# A nanobody at the helix and strand surface of an ArsR family regulator

The site on this ArsR family transcriptional regulator posed a problem of mixed chemistry. Its helices and strands presented aromatic and aliphatic side chains close beside hydroxyl and carboxylate groups. A binder covering such a surface has to exclude water from the hydrocarbon while providing partners for any polar groups it buries.

Target sequence: MIVVPDKTMKLKYSIIGAGSRILKELDTPQTVSSLWEKVRHSDEVGTFDKYVLILDFLYALGLIEFKEGLLKKVNKNDKEGQMR

Starting nanobody (VHH): EVQLVESGGGLVQPGGSLRLSCAASGFTISSAIMAWFRQAPGKEREFVAESSSGEPPYYGASVVGRFTMSRDDSKNTVYLQMNSLRAEDTAVYYCAALQFSRRILFLLYWGQGTLVTVSS

A model of the two together, with the target as the first chain:
């Protein structure tokens, strides 16, 4: 069993933490900028560039959608398994 | 090719006003989220304002009430009207565009920046 404490593991957890923070804030649909202002002080989110990449990551995972100018969390109970 | 070109920066006294422009080419601004950011020397890039089609502009807390973002679709250009300028508004101002893509959500583009100096 190998214990590997390195910066790569911290970065991974930071990205996962940032995604989790963003999903919590999306209990209410909101604009990109409104959400940014709520999460920008979090160490996990960092810069606006990173924030946009995290949004793209969550979208690729099917966890968020963008509709009518608003970011929305995808709820498991509401979906029919439609993923593209 | 997507390009964003900022202009209108310059030297201004505290309390003064400036209007910045960002001319976009390679896409139509009505199909993107348009934004202004700024970066002071030695600091991280700071959100200033956002405009989306059909939505009121959204502003950063440090500029709300003093700055107004607007657009002219016929010129494919967004503007930032900056009033009641303060020394801490000194920065390079960047235009940004988030272009929608159904495949990956957003493509982020930055302009080259225009310098605003607020000094006596």
């Amino acid at each position: 069993m190998i214990v590997v404490p390195d910066k790569t593991m911290k970065l991974k957890y930071s990205i996962i933490g940032a995604g989790s923070r963003i999903l919590k804030e999306l209990d209410t649909p909101q604009t990109v900028s409104s959400l940014w202002e709520k999460v920008r002080h979090s160490d996990e989110v960092g810069t606006f560039d990173k924030y946009v990449l995290i949004l793209d990551f969550l979208y690729a995972l099917g966890l968020i959608e963008f509709k009518e100018g608003l970011l929305k969390k995808v709820n498991k109970n509401d979906k029919e398994g439609q993923m593209r | 090719e997507v390009q964003l070109v900022e202009s209108g920066g310059g030297l201004v006294q505290p309390g003064g006003s400036l209007r910045l422009s960002c001319a976009a080419s390679g896409f139509t601004i009505s199909s993107a989220i348009m934004a202004w950011f700024r970066q002071a020397p030695g600091k991280e890039r700071e959100f200033v304002a956002e405009s989306s089609s059909g939505e009121p502009p959204y502003y950063g807390a440090s500029v709300v009430g003093r700055f107004t973002m607007s657009r002219d679709d016929s010129k494919n250009t967004v503007y930032l009207q900056m009033n009641s300028l303060r020394a801490e508004d000194t920065a390079v101002y960047y235009c940004a565009a988030l272009q929608f893509s159904r495949r990956i959500l957003f493509l982020l583009y930055w302009g080259q920046g225009t310098l605003v100096t607020v000094s006596s």

Residues were numbered sequentially along each chain, with no antibody numbering scheme. All structures and binding outcomes here were computer predictions rather than measurements.

At the outset, the binder's CDR3 lay over the target's F48, V52, L55, Y59 and F66, while CDR2 met the helix bearing S33 and S34. From the binder's framework, F37 and W110 touched target F48, W110 hydrogen-bonded to D49, and F47 rested against S33, W36 and E37. Each step applied substitutions to the reference, meaning the best design up to that point.

## Step 1. F to M at position 106

The binder's F106, in CDR3, sat against target V32, L55 and F66, and its backbone hydrogen-bonded to D56. After the change to methionine, the binder showed a large loss in predicted affinity relative to the reference. No reliable pose emerged. Methionine is hydrophobic too, so the site probably required the breadth and rigidity of a ring.

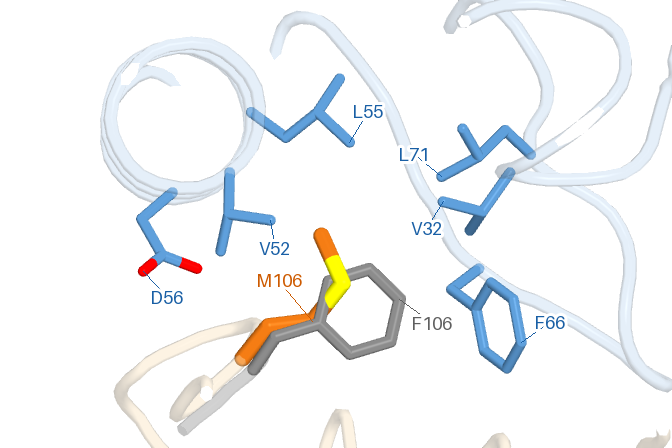
F to M at position 106 near target V32, L55, D56 and F66, with the old side chain gray, the new one orange and target residues blue. These views use one predicted model apiece and draw its polar contacts as dashes; the text goes by what most predictions agree on, which may be fewer bonds.

## Step 2. R to I at position 103, F to I at 106, L to W at 108

In CDR3, R103 only grazed target Y59, F106 occupied its hydrophobic patch, and L108 touched F48, D49 and V52. According to the prediction, these substitutions made the binder far worse at holding the target. The variant could not be placed with confidence. Losing the ring at 106 or crowding 108 might have been responsible, but the effects could not be separated.

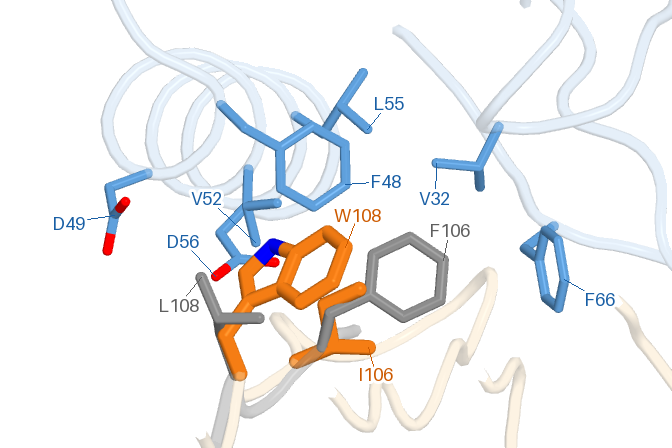
F to I at position 106 and L to W at 108, overlaid on the reference pose near target V32, F48, V52, L55 and F66.

## Step 3. E to N at position 50

The binder's E50, in CDR2, lay against target S33 and hydrogen-bonded to both its backbone and its side chain. The computed outcome of introducing asparagine was a large loss of binding, with no dependable pose. Shorter and uncharged, asparagine probably could not reproduce the carboxylate's hold on the serine.

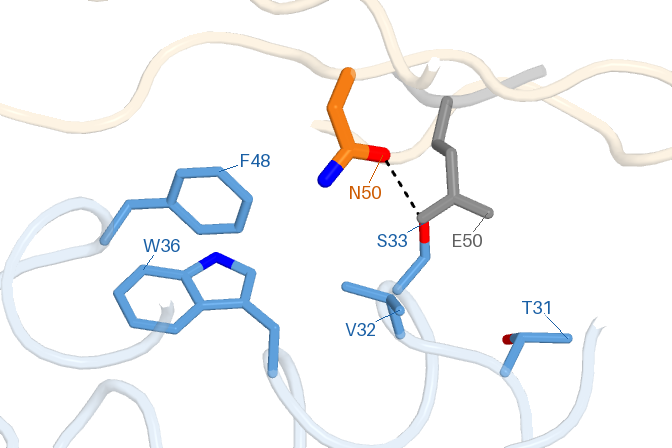
E to N at position 50, with target T31, V32, S33 and W36.

## Step 4. L to R at position 98

The binder's L98, in CDR3, leaned on the ring of target F48. As a result of the change to arginine, predicted affinity decreased sharply, and the binding geometry became uncertain. Burying a charge in this nonpolar spot probably cost more than it returned.

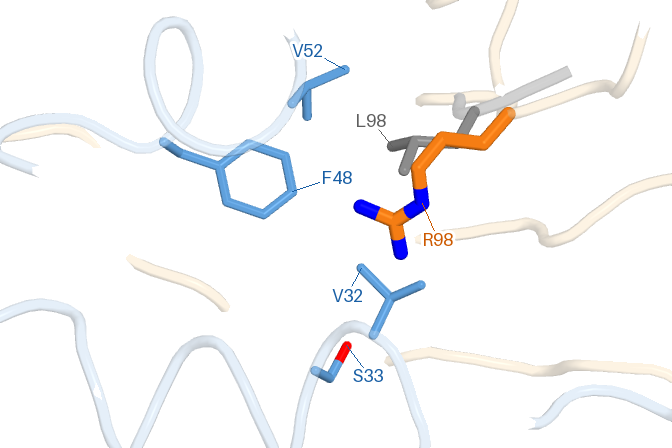
L to R at position 98, with target V32, S33, F48 and V52.

## Step 5. E to G at position 55

The binder's E55, in CDR2, made only glancing contact with E68 in a target loop. After the change to glycine, the binder showed approximate parity with the reference in predicted affinity. Glycine made no lasting contact, which suggested that the glutamate had neither helped nor hindered much. The starting design remained the reference.

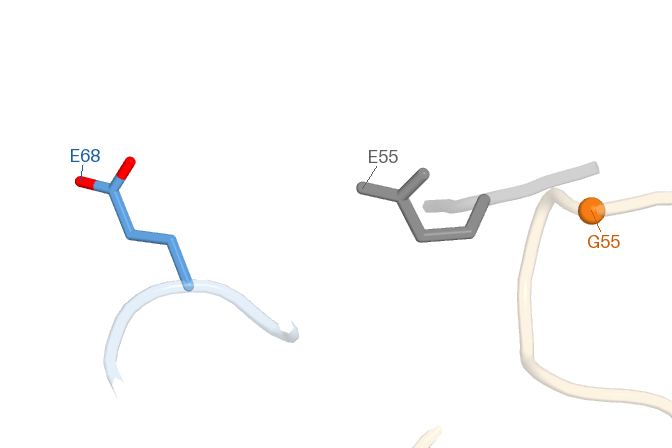
E to G at position 55, with target E68.

## Step 6. Y to V at position 58, F to I at 100, F to L at 106

The binder's Y58, in CDR2, covered target S33, S34 and E37, while its F100 and F106 both met target F66. According to the prediction, replacing these rings with aliphatic groups made the binder much worse at holding the target. No credible pose was found. The result was consistent with a need for a ring at 106, but did not isolate it.

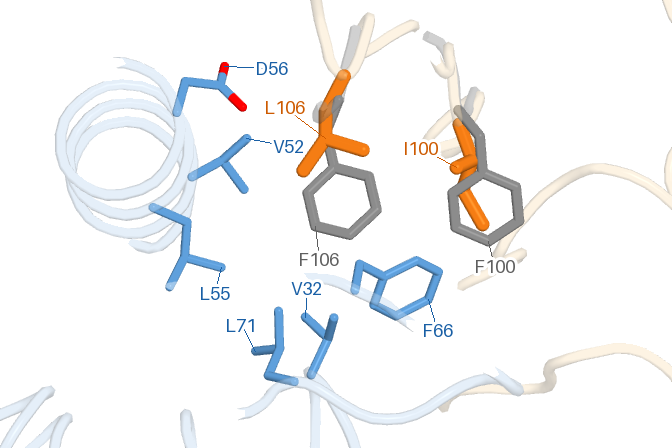
F to L at position 106 and F to I at 100, overlaid on the reference pose near target V32, L55 and F66.

## Step 7. Y to R at position 58

Here the binder's Y58 was replaced alone, removing its ring from target S33, S34 and E37. The predicted outcome was a gain in binding. R58 hydrogen-bonded to target T31 and S33 and lay along T31 and S34, while the binder's L98 gained contact with V32. A long hydrogen-bond donor apparently suited this hydroxyl-rich patch. The variant became the reference.

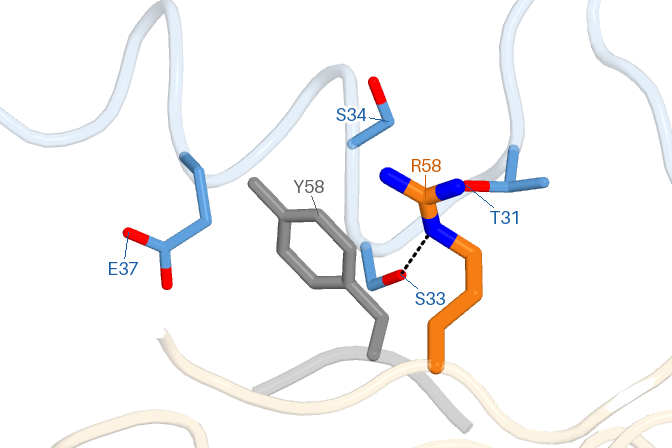
Y to R at position 58, with target T31, S33, S34 and E37.

## Step 8. L to W at position 105

The binder's L105, in CDR3, nestled among target L55, Y59 and F66. As a result of the change to tryptophan, computed affinity decreased steeply, and no trustworthy pose remained. The rigid indole was probably too bulky for the space between these helix and strand residues.

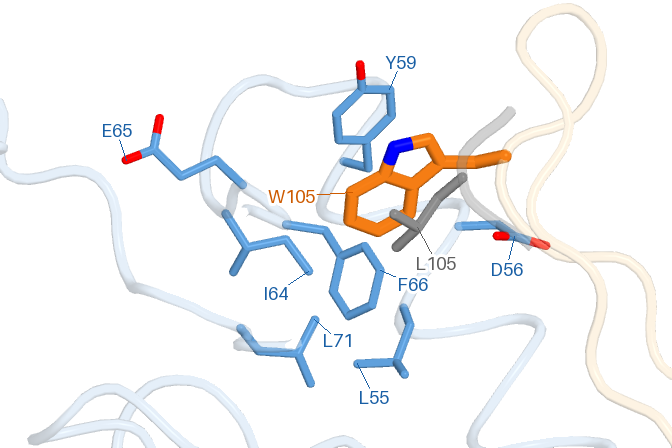
L to W at position 105, with target L55, Y59, I64 and F66.

## Step 9. E to S at position 50, F to H at 100, F to I at 106

The binder's E50 held target S33, F100 touched F66, and F106 bridged V32, L55 and F66. After these substitutions, the binder showed a large loss in predicted affinity and could not be positioned reliably. Positions 50 and 106 had each been sensitive alone, so histidine at 100 could not be judged.

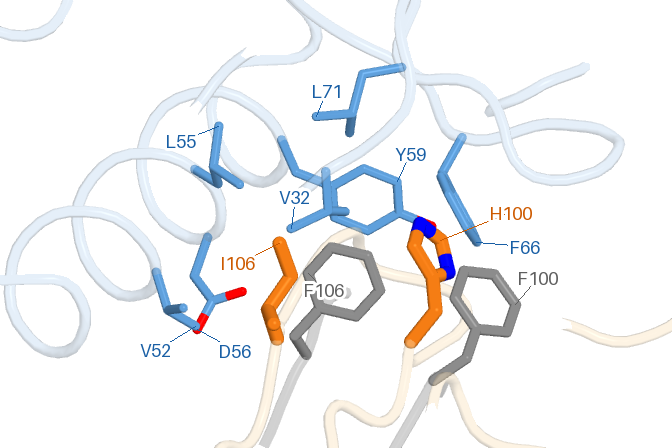
F to I at position 106 and F to H at 100, overlaid on the reference pose near target V32, L55, Y59 and F66.

## Step 10. L to F at position 108

The binder's L108 fitted against F48, D49 and V52 on a target helix. According to the prediction, phenylalanine made the binder far worse at holding the target, leaving its placement unresolved. Since the side chain remained hydrophobic, size or shape was the likely obstacle.

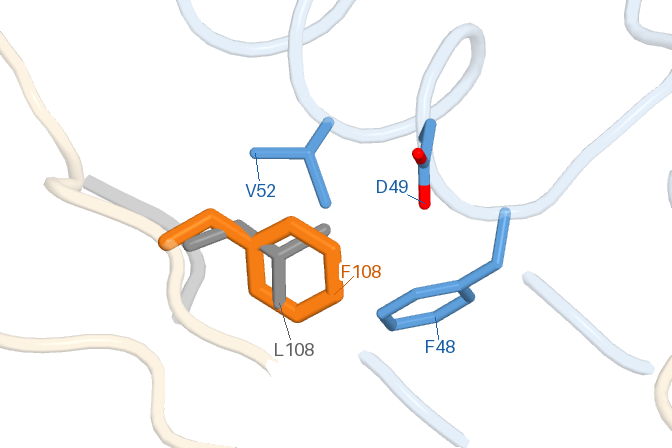
L to F at position 108, with target F48, D49 and V52.

## Step 11. I to H at position 33

In the reference, the binder's I33, in CDR1, touched target V32 and F66. The modelled outcome of introducing histidine was a severe loss of binding, without a well-defined complex. A flat, polar imidazole was probably a poor match for these hydrocarbon neighbors.

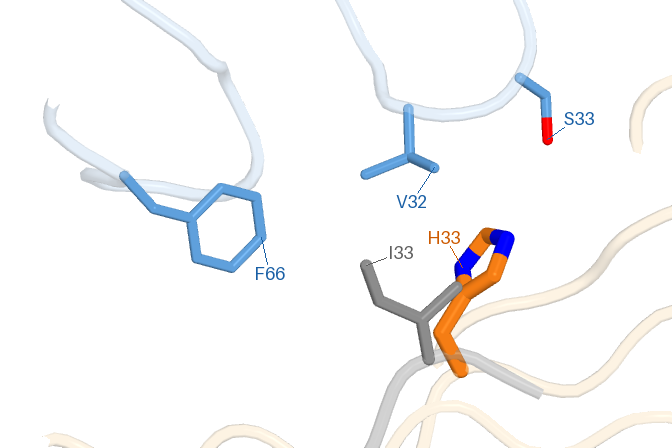
I to H at position 33, with target V32, S33 and F66.

## Step 12. L to N at position 108

The binder's L108, still against target F48, D49 and V52, was exchanged for a polar residue of similar shape. As a result, predicted affinity decreased greatly, and no convincing pose was obtained. Together with step 10, this suggested that the position needed both moderate size and nonpolar character, despite the nearby aspartate.

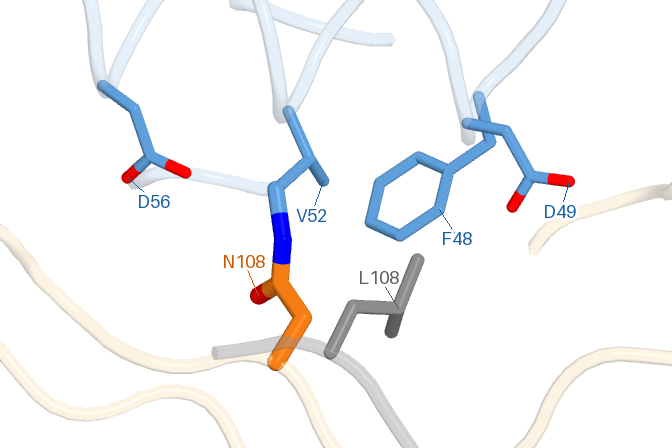
L to N at position 108, with target F48, D49 and V52.

## Step 13. E to R at position 55

The binder's E55 had only brushed target E68. After the change to arginine, the binder showed a gain in predicted affinity over the reference. R55 reached target G69 and L70, where the loop joined a strand. Removing the negative charge had done little in step 5, and no salt bridge to E68 was seen, so added contact from the longer side chain was the likelier explanation. This variant became the reference.

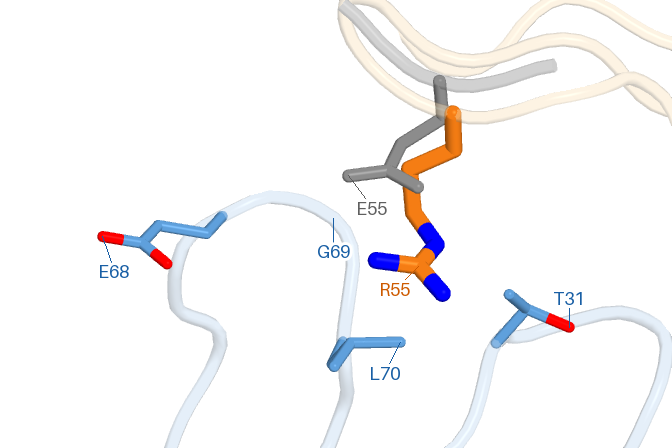
E to R at position 55, with target E68, G69 and L70.

## Step 14. L to M at position 105

The binder's L105 now contacted target L55, D56, Y59 and F66. According to the prediction, methionine made the binder no better or worse at holding the target. M105 kept those neighbors and added I64. A flexible chain apparently fitted where tryptophan had not, although the extra contact brought no evident benefit. Leucine was retained.

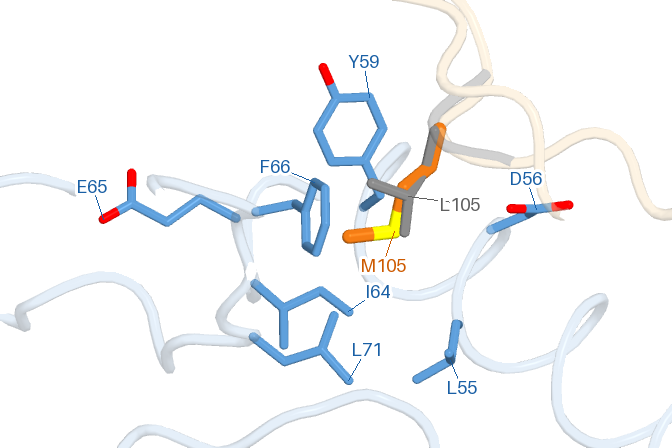
L to M at position 105, with target L55, D56, Y59, I64 and F66.

## Step 15. S to W at position 52, R to Y at 58, R to P at 102

In CDR2, S52 scarcely reached target G69, while R58 touched T31 and S34 and hydrogen-bonded to S33. In CDR3, the backbone of R102 hydrogen-bonded to target Y59. The predicted outcome of the combined substitutions was a gain in binding.

The binder's W52 spread over target F66, E68 and G69. The restored Y58 rested on S33 and S34 without arginine's hydrogen bonds, and P102 kept the backbone bond to Y59. The indole may have covered unused surface and proline may have stiffened CDR3, but no substitution could be credited alone. All were carried into the new reference.

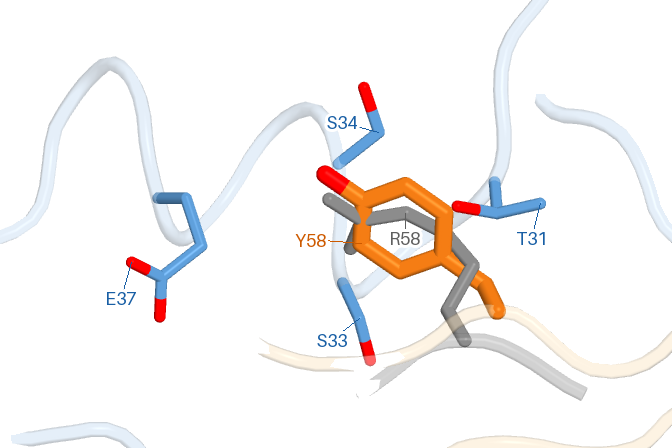
R to Y at position 58, with target T31, S33, S34 and E37.

## Step 16. E to H at position 50

The binder's E50 still engaged both the backbone and side chain of target S33. As a result of the change to histidine, predicted affinity decreased. H50 touched T31 and S33 and bonded to the serine side chain, but the backbone bond disappeared. The binder's W52 also lost contact with target E68, and F106 with L71. Like asparagine, histidine seemed unable to replace the carboxylate fully, and the reference was kept.

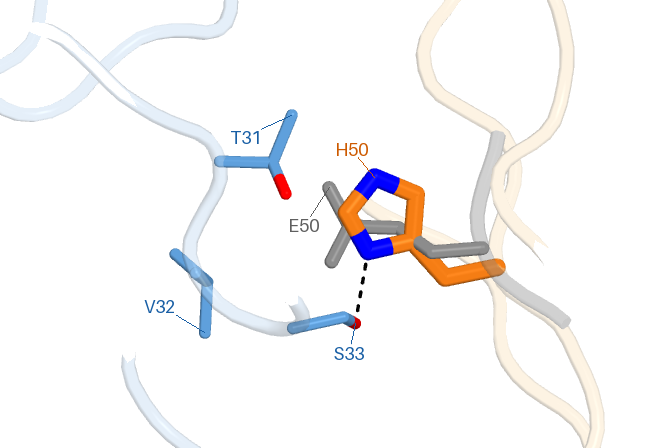
E to H at position 50, with target T31, V32 and S33.

## Step 17. L to Y at position 98, F to Y at 100, F to A at 106

The binder's L98 touched target F48, and F100 touched F66. Its F106 lay among V32, L55, F66 and L71, with its backbone bonded to D56. After these substitutions, the binder showed a large loss in predicted affinity, and its pose was indeterminate. A cavity left by alanine was a plausible cause, though either tyrosine could have contributed.

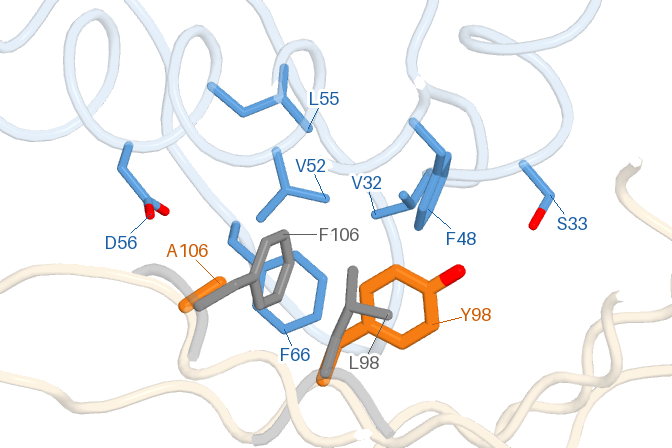
F to A at position 106 and L to Y at 98, with target V32, F48, L55 and F66.

## What the predictions favored at this site

The best design was that of step 15. It differed from the start by S to W at position 52, E to R at 55 and R to P at 102. It was predicted to bind far better than the starting nanobody, with a confidently modelled interface.

Final sequence: EVQLVESGGGLVQPGGSLRLSCAASGFTISSAIMAWFRQAPGKEREFVAESWSGRPPYYGASVVGRFTMSRDDSKNTVYLQMNSLRAEDTAVYYCAALQFSPRILFLLYWGQGTLVTVSS

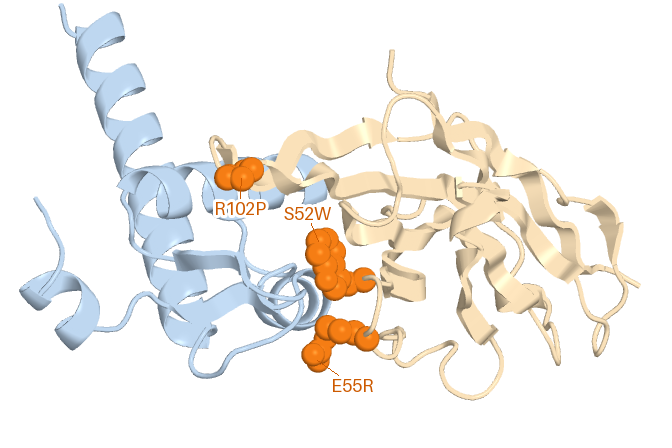
The whole final complex, with the target pale blue, the binder pale orange and side chains differing from the start as orange spheres.

The predictions favored a closely fitted hydrophobic center. The binder needed phenylalanine at 106 against target V32, L55 and F66, and did best with aliphatic residues around it: isoleucine at 33, leucine at 98 and 108, and leucine or methionine at 105. Binder F100 and the framework's F37, F47 and W110 also contacted the target, but were never varied alone.

Among the polar contacts, the predictions favored glutamate at binder position 50, engaging both the backbone and side chain of target S33. Backbone hydrogen bonds from CDR3 to target D56 and Y59 persisted in the final design. Room for improvement lay at the edges, where long or broad side chains such as the binder's R55 and W52 reached the target's loop and strands from F66 to L70. Arginine at binder position 58 helped alone, though tyrosine served in the best combination.

The changes to avoid, by these predictions, were removing the binder's ring at 106 or carboxylate at 50, forcing aromatic bulk into 105 or 108, and placing polar or charged groups at 33, 98 or 108.